Researcher: The target is a plasmid stabilization protein from the Bacteroidota/Chlorobiota group. Its site is mostly helical, and the binder is an antibody Fv.

Target: MRSGYKIVWTNKALANLDNIIQYLTNNWTEKEISKFFRKLDRRINIISQRPLLYPLTSNRKNVRRSVLTTQVTIYYRINKQVVEILTLFDNRKNPFKLKI

Starting Fv: VH: QVQLVQSGAEVKKPGASVKVSCKAFGYTFAEHYTHWVRQAPGQGLEWVGWIFPIFGVYKYAQKFQGRVTMTRDTSISTAYMELSRLRSDDTAVYYCARQQSKNNKHWLDVWGQGTMVTVSS VL: DIQMTQSPSSVSASVGDRVTIACRASQDISTKLNWYQQRPGKAPQLLIYAASTLHSGVPSRFSGSGSGTDFTLTINSLQPEDFATYYCQQNTILGNTFGGGTKLEIK

Structure prediction before any mutation:
Amino acid sequence: MRSGYKIVWTNKALANLDNIIQYLTNNWTEKEISKFFRKLDRRINIISQRPLLYPLTSNRKNVRRSVLTTQVTIYYRINKQVVEILTLFDNRKNPFKLKI
Amino acid sequence: QVQLVQSGAEVKKPGASVKVSCKAFGYTFAEHYTHWVRQAPGQGLEWVGWIFPIFGVYKYAQKFQGRVTMTRDTSISTAYMELSRLRSDDTAVYYCARQQSKNNKHWLDVWGQGTMVTVSS
Amino acid sequence: DIQMTQSPSSVSASVGDRVTIACRASQDISTKLNWYQQRPGKAPQLLIYAASTLHSGVPSRFSGSGSGTDFTLTINSLQPEDFATYYCQQNTILGNTFGGGTKLEIK
Repeated sequence: MRSGYKIVWTNKALANLDNIIQYLTNNWTEKEISKFFRKLDRRINIISQRPLLYPLTSNRKNVRRSVLTTQVTIYYRINKQVVEILTLFDNRKNPFKLKI
Repeated sequence: QVQLVQSGAEVKKPGASVKVSCKAFGYTFAEHYTHWVRQAPGQGLEWVGWIFPIFGVYKYAQKFQGRVTMTRDTSISTAYMELSRLRSDDTAVYYCARQQSKNNKHWLDVWGQGTMVTVSS
Repeated sequence: DIQMTQSPSSVSASVGDRVTIACRASQDISTKLNWYQQRPGKAPQLLIYAASTLHSGVPSRFSGSGSGTDFTLTINSLQPEDFATYYCQQNTILGNTFGGGTKLEIK
């Protein structure tokens, strides 16, 4: 296929995603939820096509960060032809709890 | 009305692959986890995995790693499960099911009718 | 890996009886436990989610209780349509486990 890098989600990233889904489902309308999912999907596609677009973090080797919203940041790593989504972090929460 | 409709029965030889489809009606397919669960004749339920269609992210039971592939086509609200290198003990009814969630609890509230896959020489 | 142990494996009972089915998790799962009914030749159907919440349209003779590791499904005043197999399930997005099932048969 003529697609970008293969996207793989770690168990931690899946748990983060599900926590975001649960929060949205409890607090947002269906329209707002759909908008968030479309935004996240578009960003994952950008990362897949251009994984070097977003900057490296200083706290871990070969980890990049892409700020999605004021509340959600995507942390990922490139390994050969695979992009590994490591965590989704809520930026409004305590940044000292960030673990990769 | 909310429902899941699966493809028809399949008969396969050992070593072949099978692809079962599950079409969703009456809800926003892309925004719900879809699970696959199988049941060998006279046996209990066995979880195979799930897919979350909008991102195509998935999780497989360890037993099926390397042999199962879950995909979807959101334009037709359809989930797919493909199982490769079939053996006789893969003979089972394969169900798809929709996940509902609330407060970090998850359950399967709507099930497809099942697809019988028979693997025999 | 969370194991789900269901007991008994089968129960013989009469219409009007009260039946209790047990499910034990190998570790604390809070109330993340569901119950399903499967009639012969049919797909499973949700009965109870979150340990004790009845699914829409499920008769009130069904009830669930428990948290942590020990859970029960109770059927009060059995009806002919209740003779089926019952499964418990723990469900997290990182993995799922069903109990082995309890077949409820007419005496």

Modeller: All structures and binding effects here are computed, not measured. Numbering is sequential along each chain. Binder residues are marked VH or VL, and all others belong to the target.

Researcher: How would VH p.Glu31Leu change engagement with the target?

Modeller: It strengthens predicted engagement, and this variant becomes the working design. In CDR-H1, glutamate hydrogen-bonds to Ser34 and touches Phe37, whereas leucine rests against Glu30 and Ile33. A nonpolar side chain plausibly suits Ile33 and avoids placing like charges together near Glu30. Elsewhere, VH Asn104 gains a hydrogen bond to Gln22, and VH Val57 leaves Leu14.

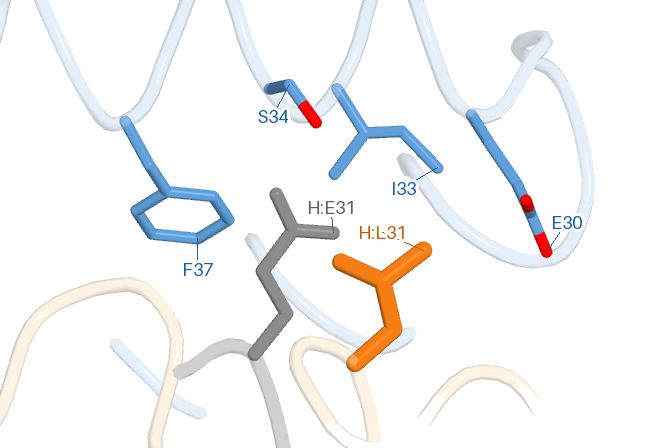
VH p.Glu31Leu, with the old side chain gray, the new one orange, and target Glu30, Ile33, Ser34 and Phe37 blue. Dashes in these pictures mark polar contacts in a single prediction; the text goes by what most predictions agree on, which may be fewer bonds.

Researcher: Is VH p.Leu31Arg enhancing, neutral or detrimental for affinity?

Modeller: Detrimental, by prediction, so leucine stays. Arginine keeps the Ile33 contact and forms a salt bridge with Glu30, but VH Thr28 loses its hydrogen bond to that glutamate. The new charge pair may not repay that loss.

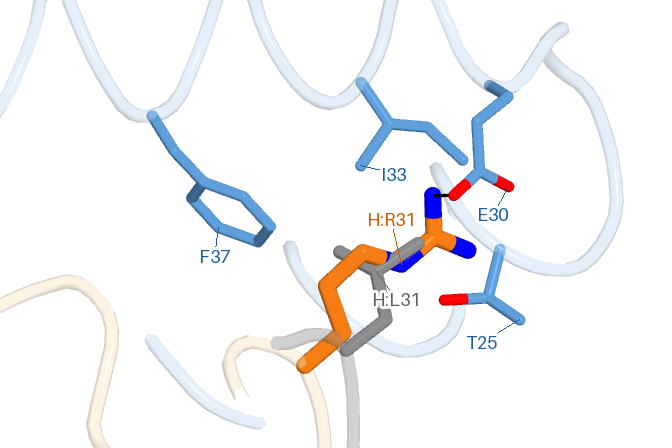
VH p.Leu31Arg beside target Thr25, Glu30, Ile33 and Phe37.

Researcher: I only have budget for better binders. Does VH p.Tyr33Ala with VH p.Lys59Glu qualify?

Modeller: It doesn't; predicted binding falls sharply. The tyrosine hydrogen-bonds to Asp18 and lies against Ile21, while the CDR-H2 lysine hydrogen-bonds to Asn11. The mutant cannot be placed reliably on the target, so its contacts are unknown, and this trial cannot separate the two mutations.

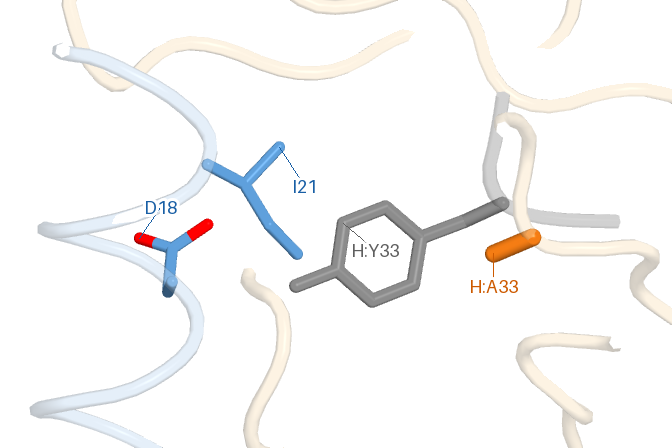
VH p.Tyr33Ala with target Asp18 and Ile21.

Researcher: What do VH p.His106Gln and VL p.Ile93Asn do to engagement?

Modeller: They weaken it in the model. The CDR-H3 glutamine hydrogen-bonds to Asp18, which histidine only grazes, but the CDR-L3 asparagine gives up isoleucine's packing against Leu14 and Asp18. Contacts with Asn11 and a bond to Gln22 also go, and these losses may outweigh the new bond.

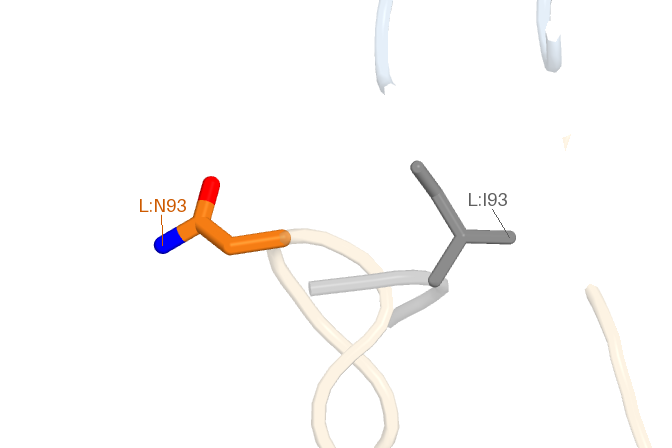
VL p.Ile93Asn, with the old binder superimposed on the new pose.

Researcher: How would you classify VH p.Leu31Tyr with VH p.Phe55Trp?

Modeller: Strongly detrimental to predicted affinity. Tyrosine trades Glu30 for Phe37 and a bond to the Ser34 backbone. The CDR-H2 phenylalanine sits among Trp9, Leu17, Phe37, Leu40, Asp41 and Ile44; tryptophan loses Ile44 but hydrogen-bonds to Asp41. Bonds from VH Tyr33 to Asp18 and VH Asn104 to Gln22 disappear, suggesting that the added bulk disturbs the wider fit.

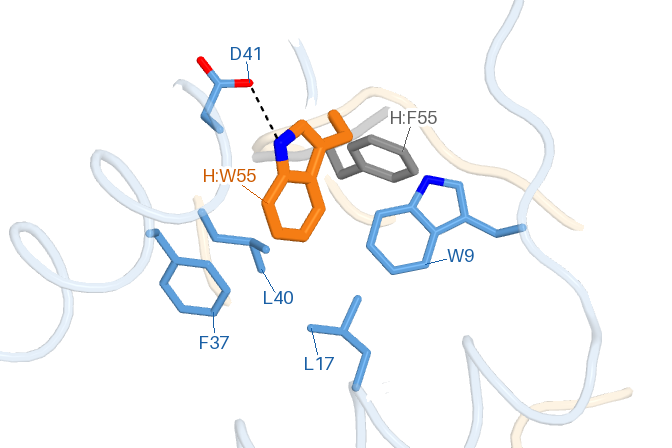
VH p.Phe55Trp among target Trp9, Leu17, Phe37, Leu40 and Asp41, with the old binder superimposed on the new pose.

Researcher: Does VH p.Phe55Val with VH p.Val57Trp earn a place in my budget?

Modeller: No; expected binding drops steeply. Valine retains only Phe37 and Asp41 from phenylalanine's patch. Tryptophan adds Leu40 to its position's Trp9 and Leu17 contacts, but hydrogen bonds to Asn11, Asp18 and Gln22 are lost elsewhere. Moving the bulk along CDR-H2 apparently fails to preserve the fit.

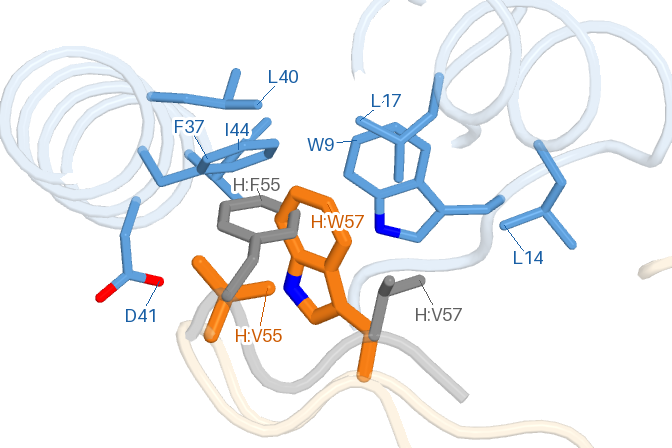
VH p.Phe55Val and VH p.Val57Trp near target Trp9, Leu17, Phe37, Leu40 and Asp41.

Researcher: How would VH p.Tyr33Leu affect engagement?

Modeller: Predicted engagement is about unchanged, so tyrosine stays. Leucine loses the Asp18 hydrogen bond and merely brushes Ile21, while VL Ile93 leaves Leu14. That bond therefore seems dispensable.

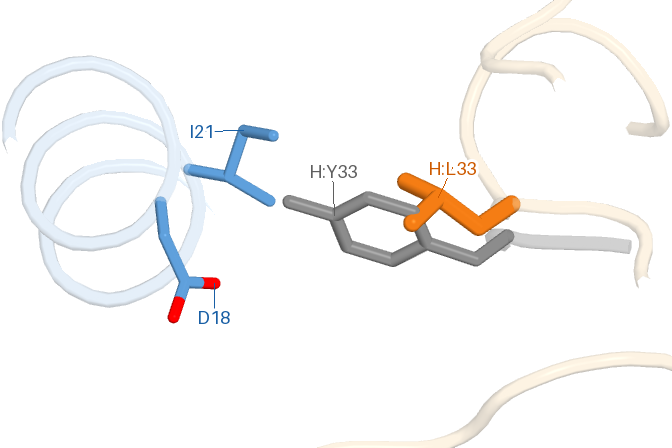
VH p.Tyr33Leu beside target Asp18 and Ile21.

Researcher: Which class does VH p.Asn103Phe fall into?

Modeller: Neutral for computed affinity, and it is not kept. Both side chains only skim Gln22, so this CDR-H3 position probably offers a ring little surface to bury against.

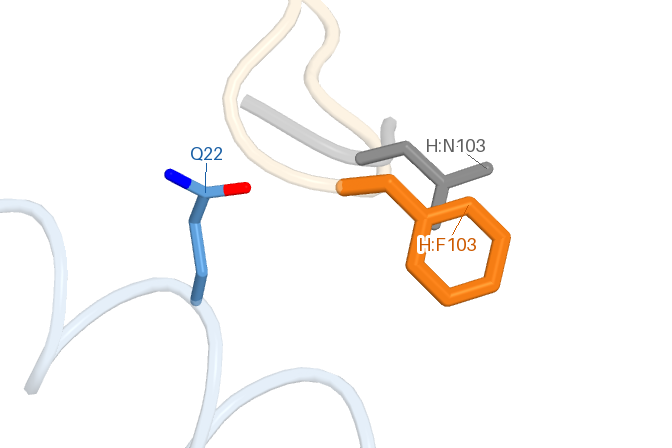
VH p.Asn103Phe near target Gln22.

Researcher: Is VH p.Lys59Asp worth funding?

Modeller: No; predicted binding goes far down. Lysine reaches Asn11, whereas the short, acidic aspartate finds no lasting partner. VH Leu31 also loses Glu30, and VH Tyr33 its bond to Asp18. Reach, positive charge or both may matter, which also fits the earlier pair containing glutamate here.

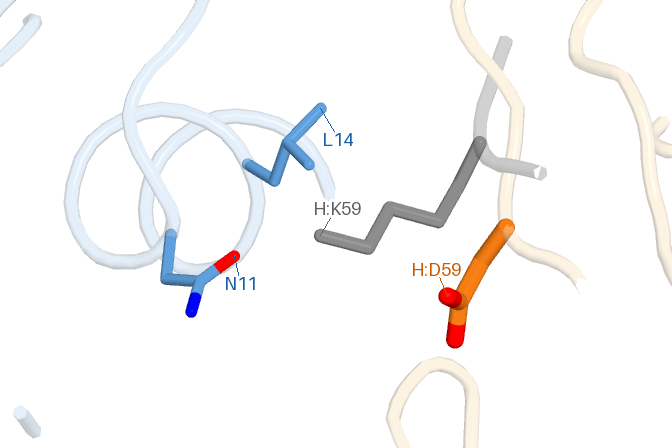
VH p.Lys59Asp with target Asn11 and Leu14.

Researcher: What happens to engagement with VH p.Tyr33Asn?

Modeller: It is predicted to weaken. Asparagine holds neither Asp18 nor Ile21. Since leucine is tolerated without the hydrogen bond, hydrophobic bulk is probably what this position needs.

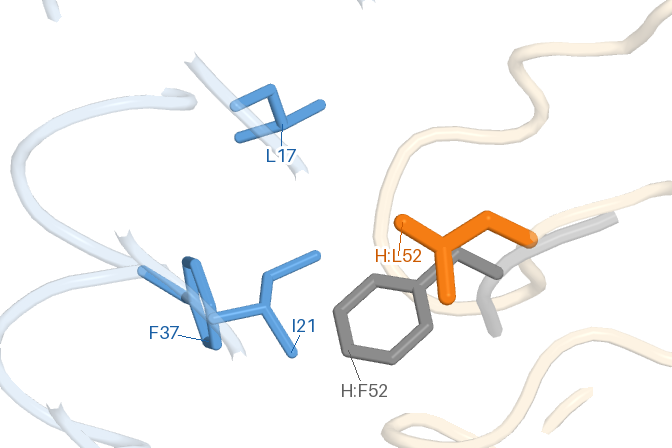
VH p.Tyr33Asn with target Asp18 and Ile21.

Researcher: Are VH p.Phe52Leu and VH p.His106Ser together enhancing, neutral or detrimental?

Modeller: Detrimental in the model. Phenylalanine presses against Ile21 and Phe37, while leucine scarcely reaches Leu17 and Ile21. Serine loses histidine's light touch on Asp18 and Gln22, and VL Ile93 moves from Leu14 to Ala15. Lost aromatic packing is a plausible cause, though neither mutation is tested alone.

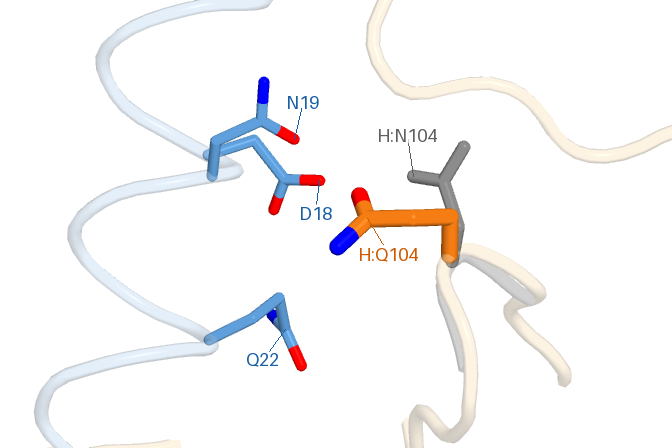
VH p.Phe52Leu beside target Leu17, Ile21 and Phe37.

Researcher: Would VH p.Ile54Ser with VH p.Asn104Gln qualify as an improvement?

Modeller: It wouldn't; predicted binding is flat. Serine reduces isoleucine's packing against Ser34 and Phe37 to a glancing Phe37 contact. Glutamine lies loosely by Asn19 and Gln22, without asparagine's hydrogen bonds to the latter. The contacts don't explain why these losses cost so little.

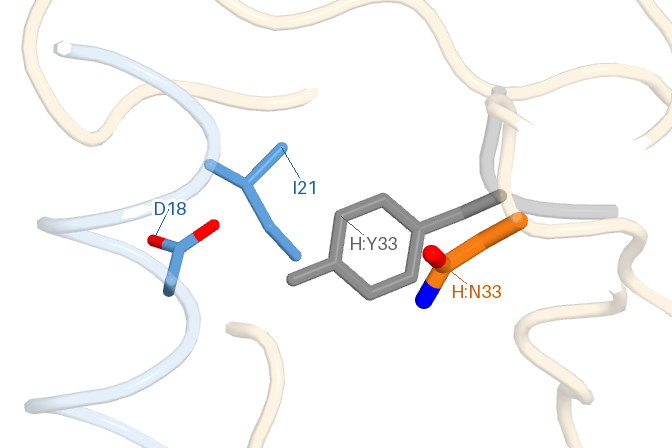
VH p.Asn104Gln near target Asp18, Asn19 and Gln22.

Researcher: How does engagement respond to VH p.Trp50Leu with VH p.Val57Phe?

Modeller: Modelled engagement weakens. Leucine loses tryptophan's faint Leu14 contact. Phenylalanine leaves valine's partner Trp9 and meets Leu14, Leu17, Asp18 and Ile21. The binder shifts: VH Lys59 exchanges Asn11 for a salt bridge with Asp18, and VH Asn104 releases Gln22. The new contacts seem not to compensate for those displaced.

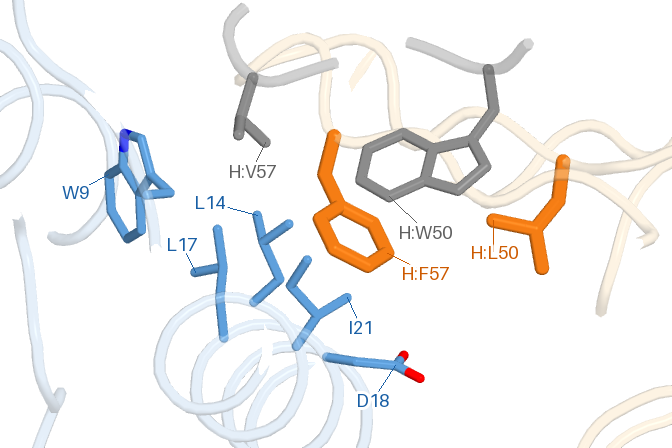
VH p.Val57Phe and VH p.Trp50Leu among target Trp9, Leu14, Leu17, Asp18 and Ile21.

Researcher: How do you classify VH p.Phe52Trp with VL p.Leu94Tyr?

Modeller: Strongly detrimental to computed affinity. Tyrosine touches Asn11 as leucine does. Tryptophan keeps Ile21 but leaves Phe37 for Leu14, Leu17 and Asp18, while VH Tyr33 loses Ile21 and VH Leu31 loses Glu30. The larger ring may crowd its neighbours, although the VL mutation could contribute.

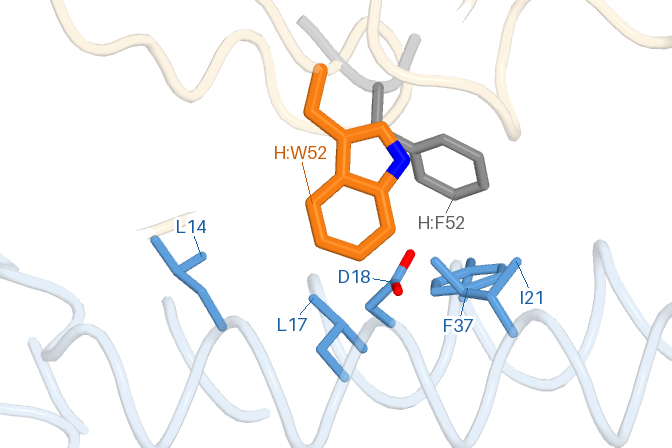
VH p.Phe52Trp with target Leu14, Leu17, Asp18, Ile21 and Phe37.

Researcher: Does VH p.Phe55Ile with VL p.Asn96Ser make the budget?

Modeller: It does; predicted binding goes up, and both mutations enter the working design. Isoleucine keeps Trp9, Leu17, Phe37 and Asp41, giving up Leu40 and Ile44. Neither residue at VL position 96 contacts the target consistently. A compact hydrophobe may fit more easily, or serine may act through CDR-L3's shape, but the contacts don't settle the cause.

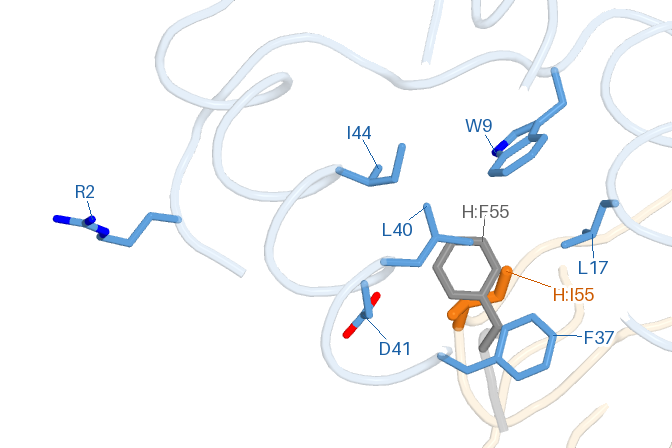
VH p.Phe55Ile among target Trp9, Leu17, Phe37, Leu40, Asp41 and Ile44.

Researcher: How would VH p.Asn104Lys with VL p.Ile93Val change engagement?

Modeller: Predicted engagement stays about level with the new working design, so neither is adopted. Lysine keeps the backbone hydrogen bond to Gln22 and replaces the side-chain bond with packing. Valine covers Leu14 and Asp18 as isoleucine does. These similar contacts may explain the tolerance, although VH Ile55 loses Trp9.

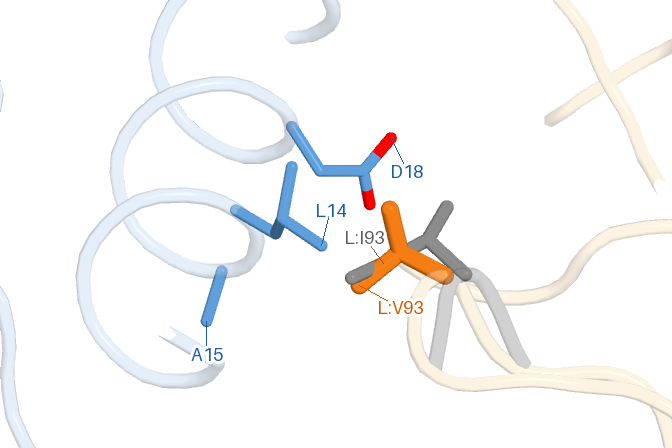
VL p.Ile93Val beside target Leu14, Ala15 and Asp18.

Researcher: Which design ranks highest overall?

Modeller: The one carrying VH p.Glu31Leu, VH p.Phe55Ile and VL p.Asn96Ser. It is predicted to bind far better than the start, with a confidently modelled interface.

Final Fv: VH: QVQLVQSGAEVKKPGASVKVSCKAFGYTFALHYTHWVRQAPGQGLEWVGWIFPIIGVYKYAQKFQGRVTMTRDTSISTAYMELSRLRSDDTAVYYCARQQSKNNKHWLDVWGQGTMVTVSS VL: DIQMTQSPSSVSASVGDRVTIACRASQDISTKLNWYQQRPGKAPQLLIYAASTLHSGVPSRFSGSGSGTDFTLTINSLQPEDFATYYCQQNTILGSTFGGGTKLEIK

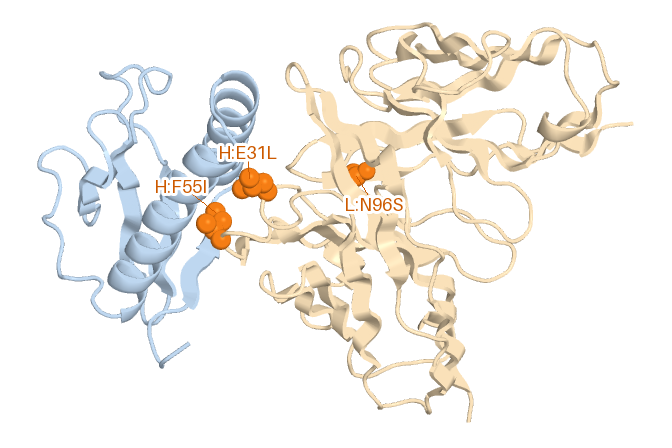
The final complex, with the target pale blue, the binder pale orange, and side chains that differ from the start as orange spheres.

Researcher: What does this target want from a binder?

Modeller: The predictions favor hydrophobic side chains of fitting size: VH Leu31 against Ile33, VH Phe52 across Ile21 and Phe37, and VH Ile55 and VH Val57 over Trp9 and Leu17. VH position 33 accepts tyrosine or leucine, and VL position 93 isoleucine or valine. Among polar contacts, VH Lys59 to Asn11 has the clearest support, while VH positions 54, 103 and 104 tolerate the substitutions tried.

They disfavor glutamate or arginine at VH 31, asparagine at VH 33 and an acid at VH 59. Larger rings at VH 52, 55 or 57 also look risky, though that evidence comes only from paired mutations. A new hydrogen bond or salt bridge is no assurance of better predicted binding when existing contacts are lost with it.